The target is 3-hydroxyacyl-[acyl-carrier-protein] dehydratase from Myxococcia.

Target sequence: MPTRLNINQIMQFLPHRFPFLFIDAVEDVIPGKELHARKCVSINEMTFLGHFPDNPVVPGVLQIEAMGQCAALLGVLSGAKLDDDKSIYVTAITDCKFRKPVIPGDVMKMVARVERQRLGMWKFACETRVNDGVVSEARITATTGPKVRPEPLPPELPAPPLGKKGSKAESPTPS

Starting minibinder sequence: GEEPVSIDELMEAARRSGQSFLRLLLRAIKEAGMMEQVMSEREARWLLRILRALAREREEARR

In silico complex, binder last:
């Protein structure tokens, strides 16, 4: 079992895609126990289109989504050894805390740890660290079910909140 | 002066944009009664705008 995954390997296990895939790499995984991942935070990410123009910060809800993706990935890697036709996805959260803002230039070090596993239900303790300090945490419940495919995104990025009409860049329509 | 964003609006925008896993997270937040703990009103408005933009792009690609 490889203990590290690059983005192409992650995309084989998770259906999430841009702009809501938040795991850049897995740094270590112990199936059934824990997963350590990172997300590099850059100023030019879609996240900072309008959030906020004079104060870019990673939204708390997306930090929870990132930790949830780490938990789901751990569940898939733990369940994939037993059954390749199933997926695992978040069904509940508790105990969310946000301690420090996350900004461009930070590296989010995310950890998901299995606290409990029962017949297709998994409970995880998750945290995110920046510079060895905890910035956010949550407890996440994920449930196994049939594989879920994300609906396709258009080939172009969505218009920013400040954008005008939703024309394709290659073939703009007259206004 | 804008109206408050509801979690149901966020969930519907996630559905329309094809963001199925984010919709499931939003439902978990709703069922836990934790919307205010996980996002401010300003963040909720931002997220709603992003999801609606994604939904419009998706709907236009369908023609």
């Amino acid at each position: 079992m490889p203990t590290r995954l690059n983005i192409n390997q992650i995309m084989q296990f998770l259906p999430h895609r841009f702009p809501f895939l938040f795991i850049d790499a897995v740094e270590d995984v112990i199936p059934g126990k824990e997963l350590h991942a990172r997300k590099c935070v850059s100023i030019n990410e879609m996240t900072f289109l309008g959030h906020f123009p004079d104060n870019p910060v990673v939204p708390g809800v997306l930090q929870i989504e990132a930790m949830g993706q780490c938990a789901a990935l751990l569940g898939v890697l733990s369940g994939a050894k037993l059954d390749d036709d199933k997926s695992i996805y978040v069904t509940a959260i508790t105990d969310c805390k946000f301690r420090k803002p996350v900004i461009p230039g930070d590296v989010m070090k995310m950890v998901a740890r299995v606290e409990r596993q029962r017949l297709g239900m998994w409970k995880f303790a998750c945290e995110t660290r920046v510079n060895d300090g905890v910035v956010s945490e949550a407890r996440i419940t994920a449930t196994t079910g049939p594989k879920v495919r994300p609906e396709p995104l258009p080939p172009e990025l969505p218009a920013p909140p400040l954008g005008k009409k939703g024309s394709k860049a290659e073939s703009p329509t007259p206004s | 002066g804008e109206e408050p964003v509801s979690i149901d609006e966020l969930m519907e925008a996630a559905r329309r944009s094809g963001q199925s896993f984010l919709r499931l997270l939003l439902r978990a937040i709703k069922e836990a009664g934790m919307m205010e703990q996980v996002m401010s009103e300003r963040e909720a408005r931002w997220l709603l705008r992003i999801l609606r933009a994604l939904a419009r792009e998706r709907e236009e690609a369908r023609r």

All structures and outcomes below are computed predictions, not measurements, and real binding may differ.

The model predicts that the binder mutant Leu25→Tyr/Arg58→Val greatly weakens the interface. In the starting design, Leu25 on helix 2 rests against target Ile64, Glu65 and Val90, while Arg58 on helix 4 forms a salt bridge with target Glu151. The mutant cannot be placed reliably on the target. Crowding by tyrosine and loss of the charge pair are both possible causes, and the starting design remains the parent sequence.

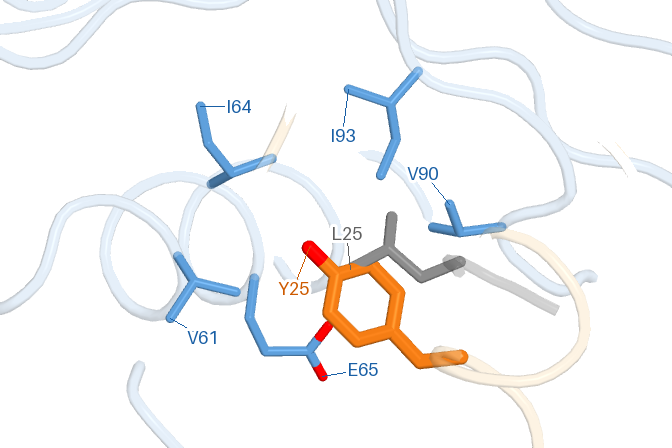
Leu25→Tyr with target Ile64, Glu65 and Val90; close-ups show the old side chain in gray, the new one in orange and target residues in blue. In every panel, a dashed line is a polar contact in that particular model; the text goes by what most predictions agree on, which may be fewer bonds.

Trp46→Leu/Glu57→Asn appears, in the calculation, to compromise binding. Binder Trp46 on helix 4 spans target Thr47, Gly50, His51, Pro59 and Leu62 and hydrogen-bonds to the Leu49 backbone. Leucine, smaller and without a side-chain donor, retains only Thr47 and His51, and the binder shifts. Position 57 makes no stable contact in either form, so the lost indole is the likelier cause. Neither mutation is kept.

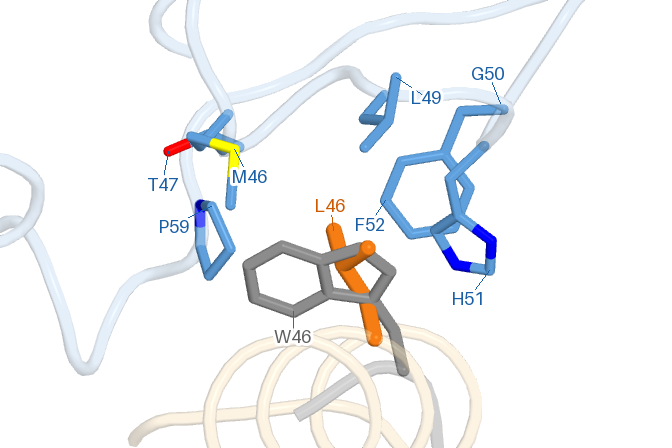
Trp46→Leu with target Thr47, Leu49, Gly50, His51 and Pro59.

With Ser20→Ile, the target is expected to be held much more tightly. Binder Ser20 on helix 2 has no lasting partner, whereas isoleucine reaches target Val148, Arg149 and Pro150. Binder Arg15 also gains a salt bridge to target Glu151. The larger side chain probably covers loop surface that serine leaves unused. This mutant becomes the parent sequence.

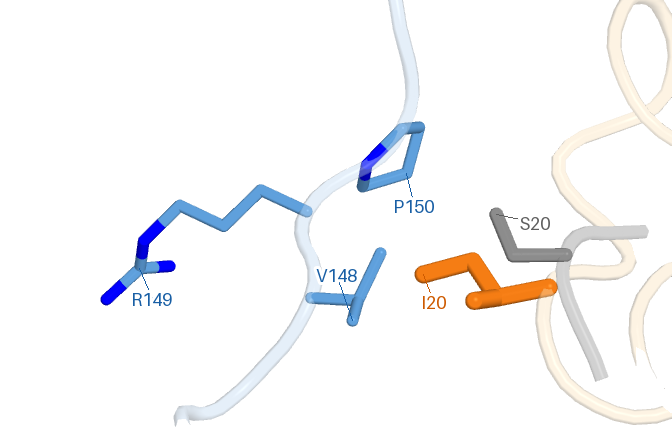
Ser20→Ile with target Val148, Arg149 and Pro150.

As a result of Leu24→Ser/Arg42→Glu, predicted affinity rises. Binder Leu24 on helix 2 lies against target Tyr89; serine keeps that contact and adds a hydrogen bond to the backbone of Val90, in the same strand. Position 42 on helix 4 touches target Phe52 with either charge. Binder Ile20 trades Arg149 and Pro150 for Tyr89, and binder Phe21 leaves Pro15 and gains Glu65 and Gly68. A small hydroxyl side chain may seat the helix better against the strand, although its effect is not isolated. Both mutations enter the parent sequence.

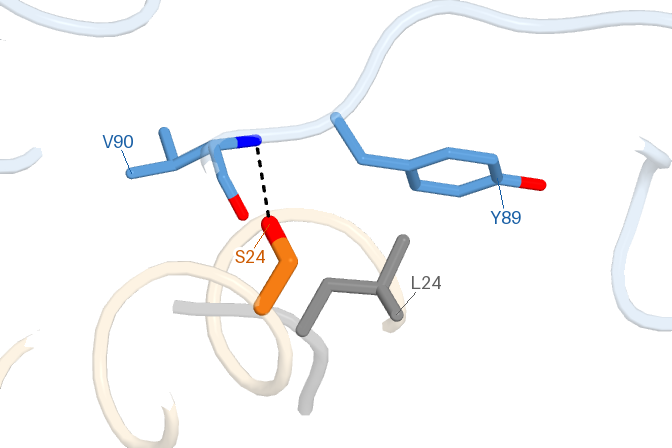
Leu24→Ser with target Tyr89 and Val90.

For Ile20→Glu, the prediction is essentially no change in binding. Glutamate gives up target Tyr89 but still meets Val148, presumably through its methylene groups. Reaching Val148 may therefore matter more here than being strictly hydrophobic. The parent sequence keeps Ile20.

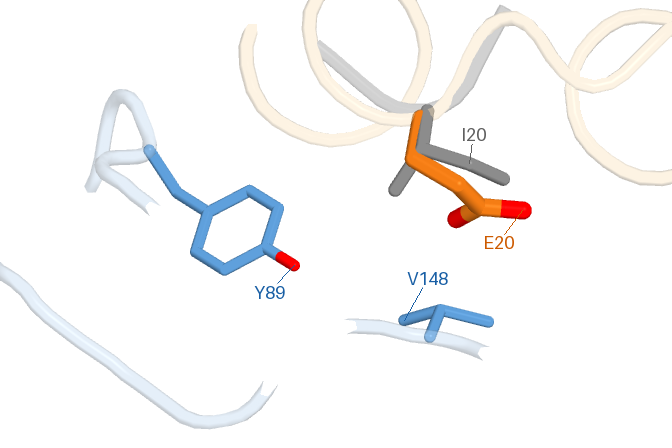
Ile20→Glu with target Tyr89 and Val148.

The model indicates that Leu47→Ile/Arg62→Met, both on helix 4, weakens the interface. Binder Leu47 contacts target Phe20, whereas the β-branched isoleucine only grazes Val61. Binder Arg62 hydrogen-bonds to the target Glu151 backbone and lies against Leu153; methionine cannot donate that bond and finds no steady partner. Either loss could account for the decline, and the mutant is discarded.

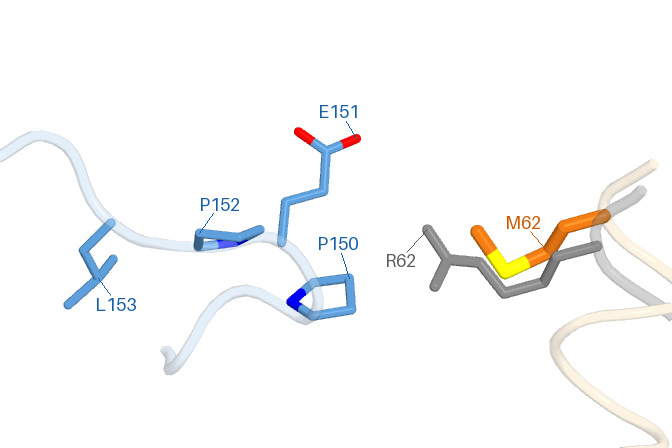
Arg62→Met with target Glu151 and Leu153.

In the calculation, Gln19→Leu appears to be neutral for binding. This binder residue sits in the loop before helix 2 and touches target Phe20 in both forms. Making it nonpolar adds no new partner, and the parent sequence is unchanged.

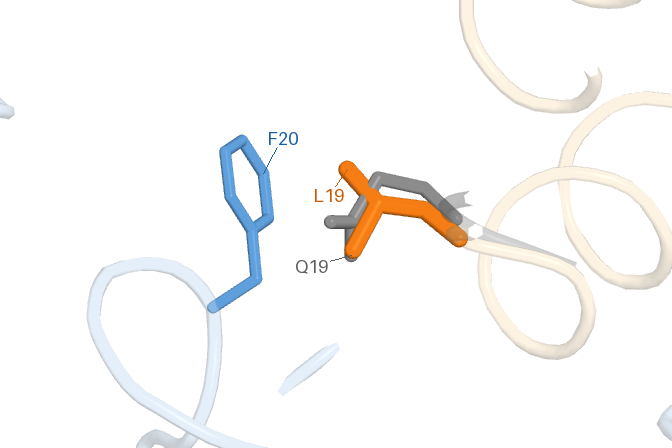
Gln19→Leu with target Phe20.

Should Phe21→Lys/Gln37→Tyr be adopted, the target is expected to be held far more weakly. Binder Phe21 nestles among target His16, helix residues Glu65, Gly68, Gln69 and Ala72, and strand residues Ile88, Tyr89 and Val90. Binder Gln37 on helix 3 only brushes Cys96 and Phe98. No dependable bound arrangement emerges for the mutant. Replacing an enclosed aromatic ring with a flexible, charged chain is the more plausible cause, though Tyr37 may contribute. Neither mutation is kept.

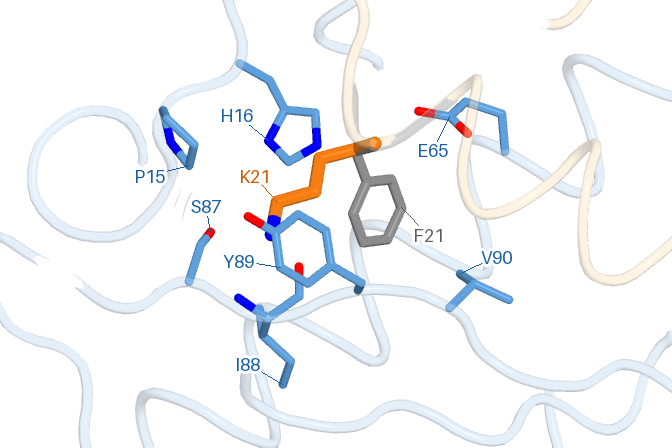
Phe21→Lys, overlaid on the parent's pose, with target His16, Glu65, Ile88, Tyr89 and Val90.

With Ile29→Thr/Leu51→Tyr, much of the predicted affinity is lost. Binder Ile29 on helix 2 lightly contacts target Val61 and Ile93, and threonine keeps only the latter. On helix 4, Tyr51 meets target Phe20 as leucine does, but the binder moves, separating its Ile20 from Tyr89, Phe21 from Gln69 and Val38 from Cys96. The bulkier ring may force this shift, or threonine may loosen the binder's own packing. The parent sequence stands.

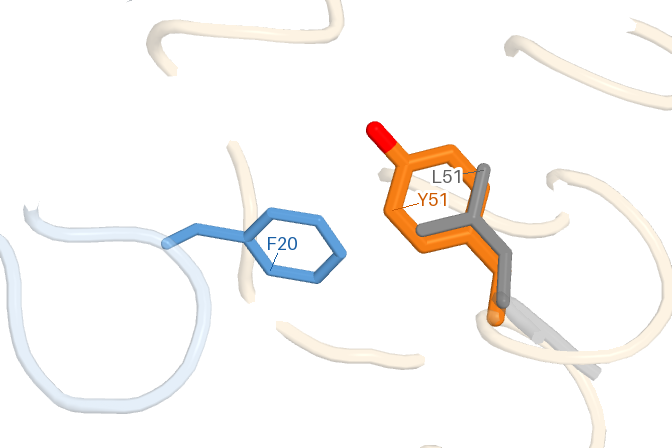
Leu51→Tyr with target Phe20.

For Leu26→Val/Glu43→Leu, the model forecasts sharply reduced binding. Binder Leu26 on helix 2 has only marginal contact with target Val61, and Glu43 on helix 4 lies against His51 and Pro59. The mutant yields no trustworthy pose, so its contacts cannot explain the result. Leucine may suit the histidine's surroundings poorly, or valine may destabilize helix 2. Both mutations are dropped.

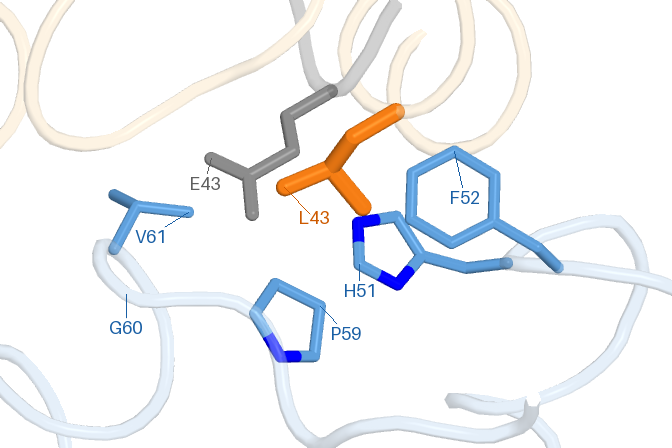
Glu43→Leu with target His51, Phe52 and Pro59.

According to the model, Glu42→Met/Leu51→Trp greatly weakens the interface. Both positions keep their target partners, Phe52 and Phe20 respectively. However, helix 2 contacts rearrange: binder Phe21 loses Ile88, Ser24 loses its packing against Val90, and Ala28 moves from Ile93 to Thr91. Together with the Tyr51 mutant, this suggests that a large ring at position 51 disturbs the fit, although neither ring is tested alone. The mutant is not retained.

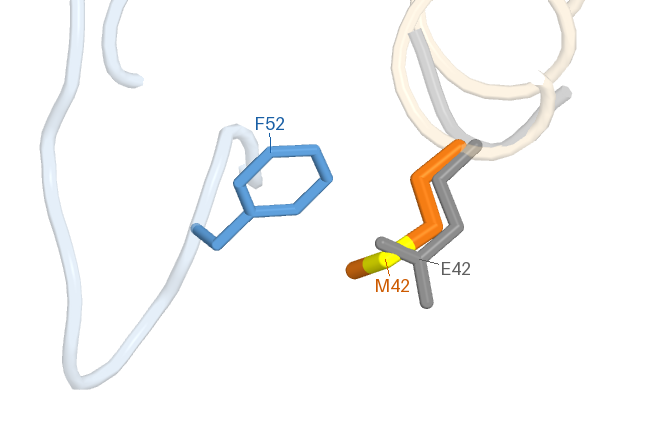
Glu42→Met with target Phe52.

Gln19→Leu/Leu22→Phe appears to boost computed binding. Leu19 again simply touches target Phe20. On helix 2, Phe22 preserves leucine's contacts with target Phe20 and Glu65 and extends to Val61 and Leu62, while binder Glu43 gains a hydrogen bond to target His51. Because Gln19→Leu alone is neutral in the same parent, the gain most likely comes from phenylalanine filling this largely hydrophobic patch. The double mutant becomes the parent sequence.

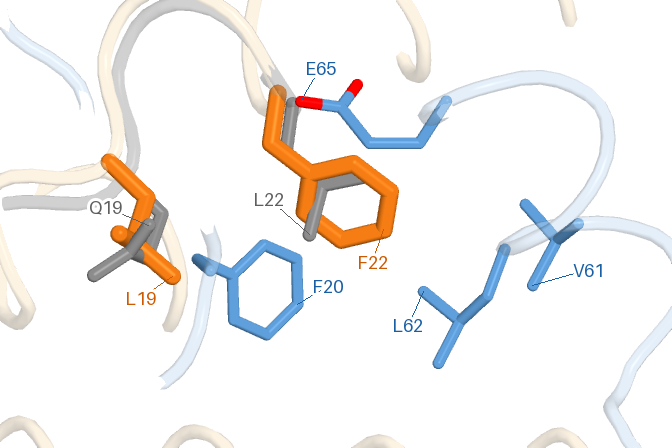
Leu22→Phe and Gln19→Leu with target Phe20, Val61, Leu62 and Glu65.

If Phe22→Trp/Leu25→Asp is introduced, the predicted hold on the target is far weaker, and no reliable complex is obtained. Tryptophan may be too large for the space that binder Phe22 occupies. Aspartate, meanwhile, puts a negative charge where binder Leu25 meets the nonpolar target residues Ile64, Val90 and Ile93, next to the acidic Glu65. Either could be disruptive, and neither is kept.

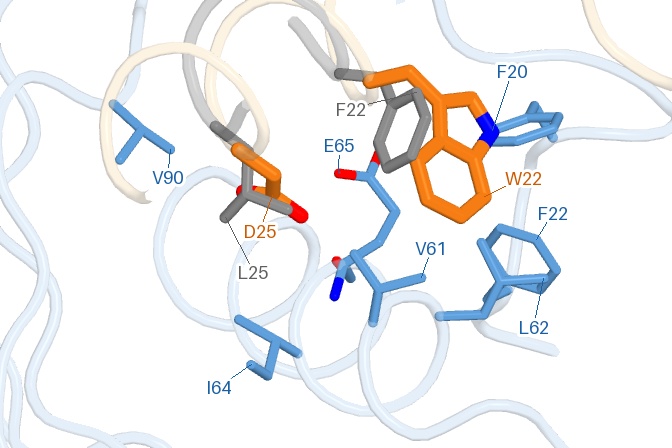
Phe22→Trp/Leu25→Asp, overlaid on the parent's pose, with target Phe20, Val61, Leu62, Ile64, Glu65 and Val90.

Following Phe22→Trp/Ala32→Val, modelled affinity falls steeply, again without a credible pose. Binder Ala32 on helix 2 only skims target Ile93, though valine could crowd its neighbours. This second decline, with Leu25 intact, strengthens the inference that tryptophan overfills the patch at target Phe20, Val61 and Leu62, without proving it. The parent sequence is retained.

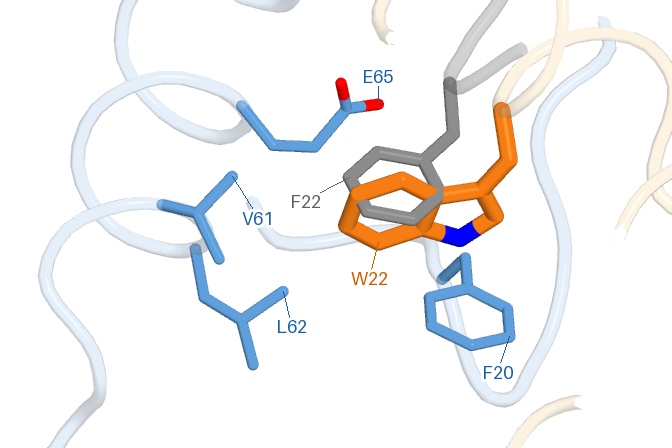
Phe22→Trp with target Phe20, Val61, Leu62 and Glu65.

For Glu31→Lys/Val38→Pro, the prediction is reduced binding. Binder Val38 on helix 3 makes a backbone-to-backbone hydrogen bond with target Val61 and contacts Val61, Ile64 and Phe98. Proline loses the bond and the Ile64 contact, probably because its ring constrains the main chain. Lys31 on helix 2 forfeits only a faint contact with target Thr91, making proline the stronger suspect. The mutant is set aside.

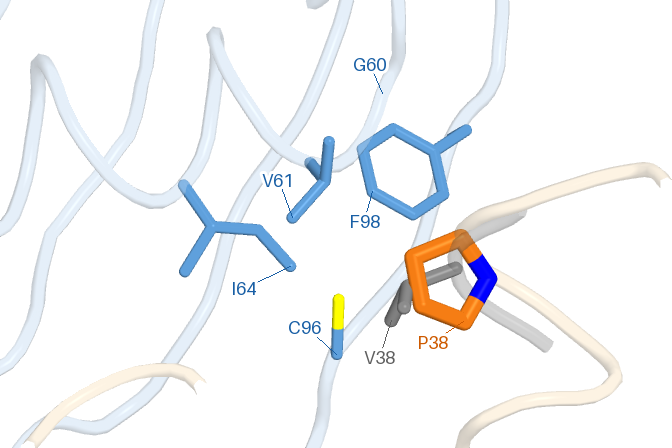
Val38→Pro with target Val61, Ile64 and Phe98.

The model predicts that Leu25→Met/Gln37→Arg leaves the interface about as strong as before. Methionine loses target Glu65 but still covers Ile64, Val90 and Ile93, consistent with a site that accepts aliphatic side chains of about leucine's size. In this parent, binder Gln37 hydrogen-bonds to the target Cys96 backbone; arginine loses that bond with little apparent net cost. The parent sequence stays.

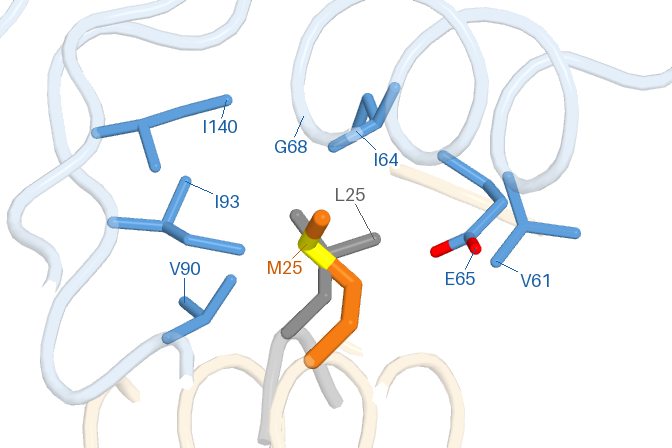
Leu25→Met with target Ile64, Glu65, Val90 and Ile93.

Glu42→Ala/Leu54→Ile, both on helix 4, appears neutral for computed binding. Alanine still touches target Phe52, suggesting that position 42 needs neither length nor charge. Ile54 keeps target Pro19 and Phe20 while losing Met46. Neither mutation is carried forward.

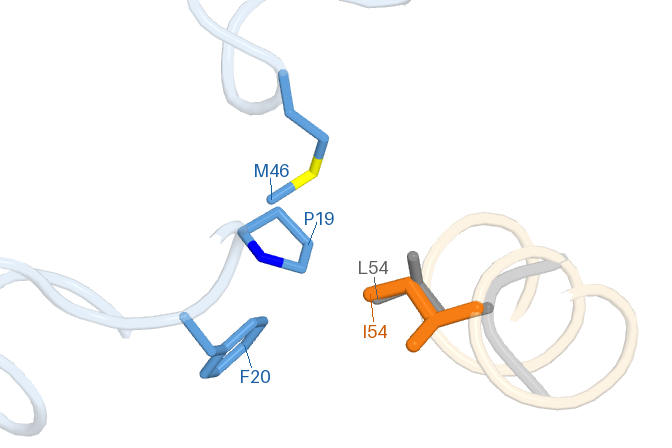
Leu54→Ile with target Pro19, Phe20 and Met46.

The best design overall is Gln19→Leu/Ser20→Ile/Leu22→Phe/Leu24→Ser/Arg42→Glu. It is predicted to bind far better than the starting design, with a confidently modelled interface.

Final sequence: GEEPVSIDELMEAARRSGLIFFRSLLRAIKEAGMMEQVMSEEEARWLLRILRALAREREEARR

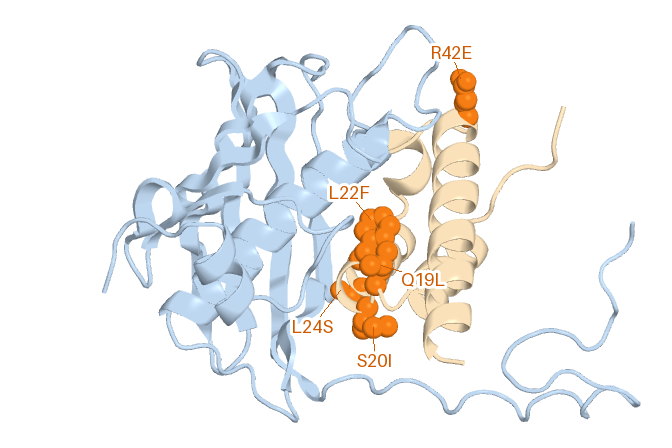
The final complex, with the target in pale blue, the binder in pale orange and side chains that differ from the start as orange spheres.

For this target, the predictions favor a closely fitted, mostly hydrophobic face on binder helix 2. Phe21 occupies the site between the target's helix at Glu65 and strand at Tyr89, Phe22 covers target Phe20, Val61 and Leu62, and leucine or methionine at position 25 meets target Ile64, Val90 and Ile93. Position 20 benefits from a side chain that reaches target Val148, and serine at position 24 can hydrogen-bond to the target Val90 backbone.

Elsewhere on the binder, the predictions favor Val38 with its backbone bond to target Val61, Glu43 and Trp46 beside target His51, leucines near target Phe20, and arginines within reach of target Glu151. Binder positions 19 and 42 appear tolerant. The changes to avoid are charges at positions 21 and 25, tyrosine at 25, tryptophan at 22, large rings at 51, proline at 38 and leucine in place of Trp46. Each of these is seen only alongside a second mutation, so its individual cost remains an inference.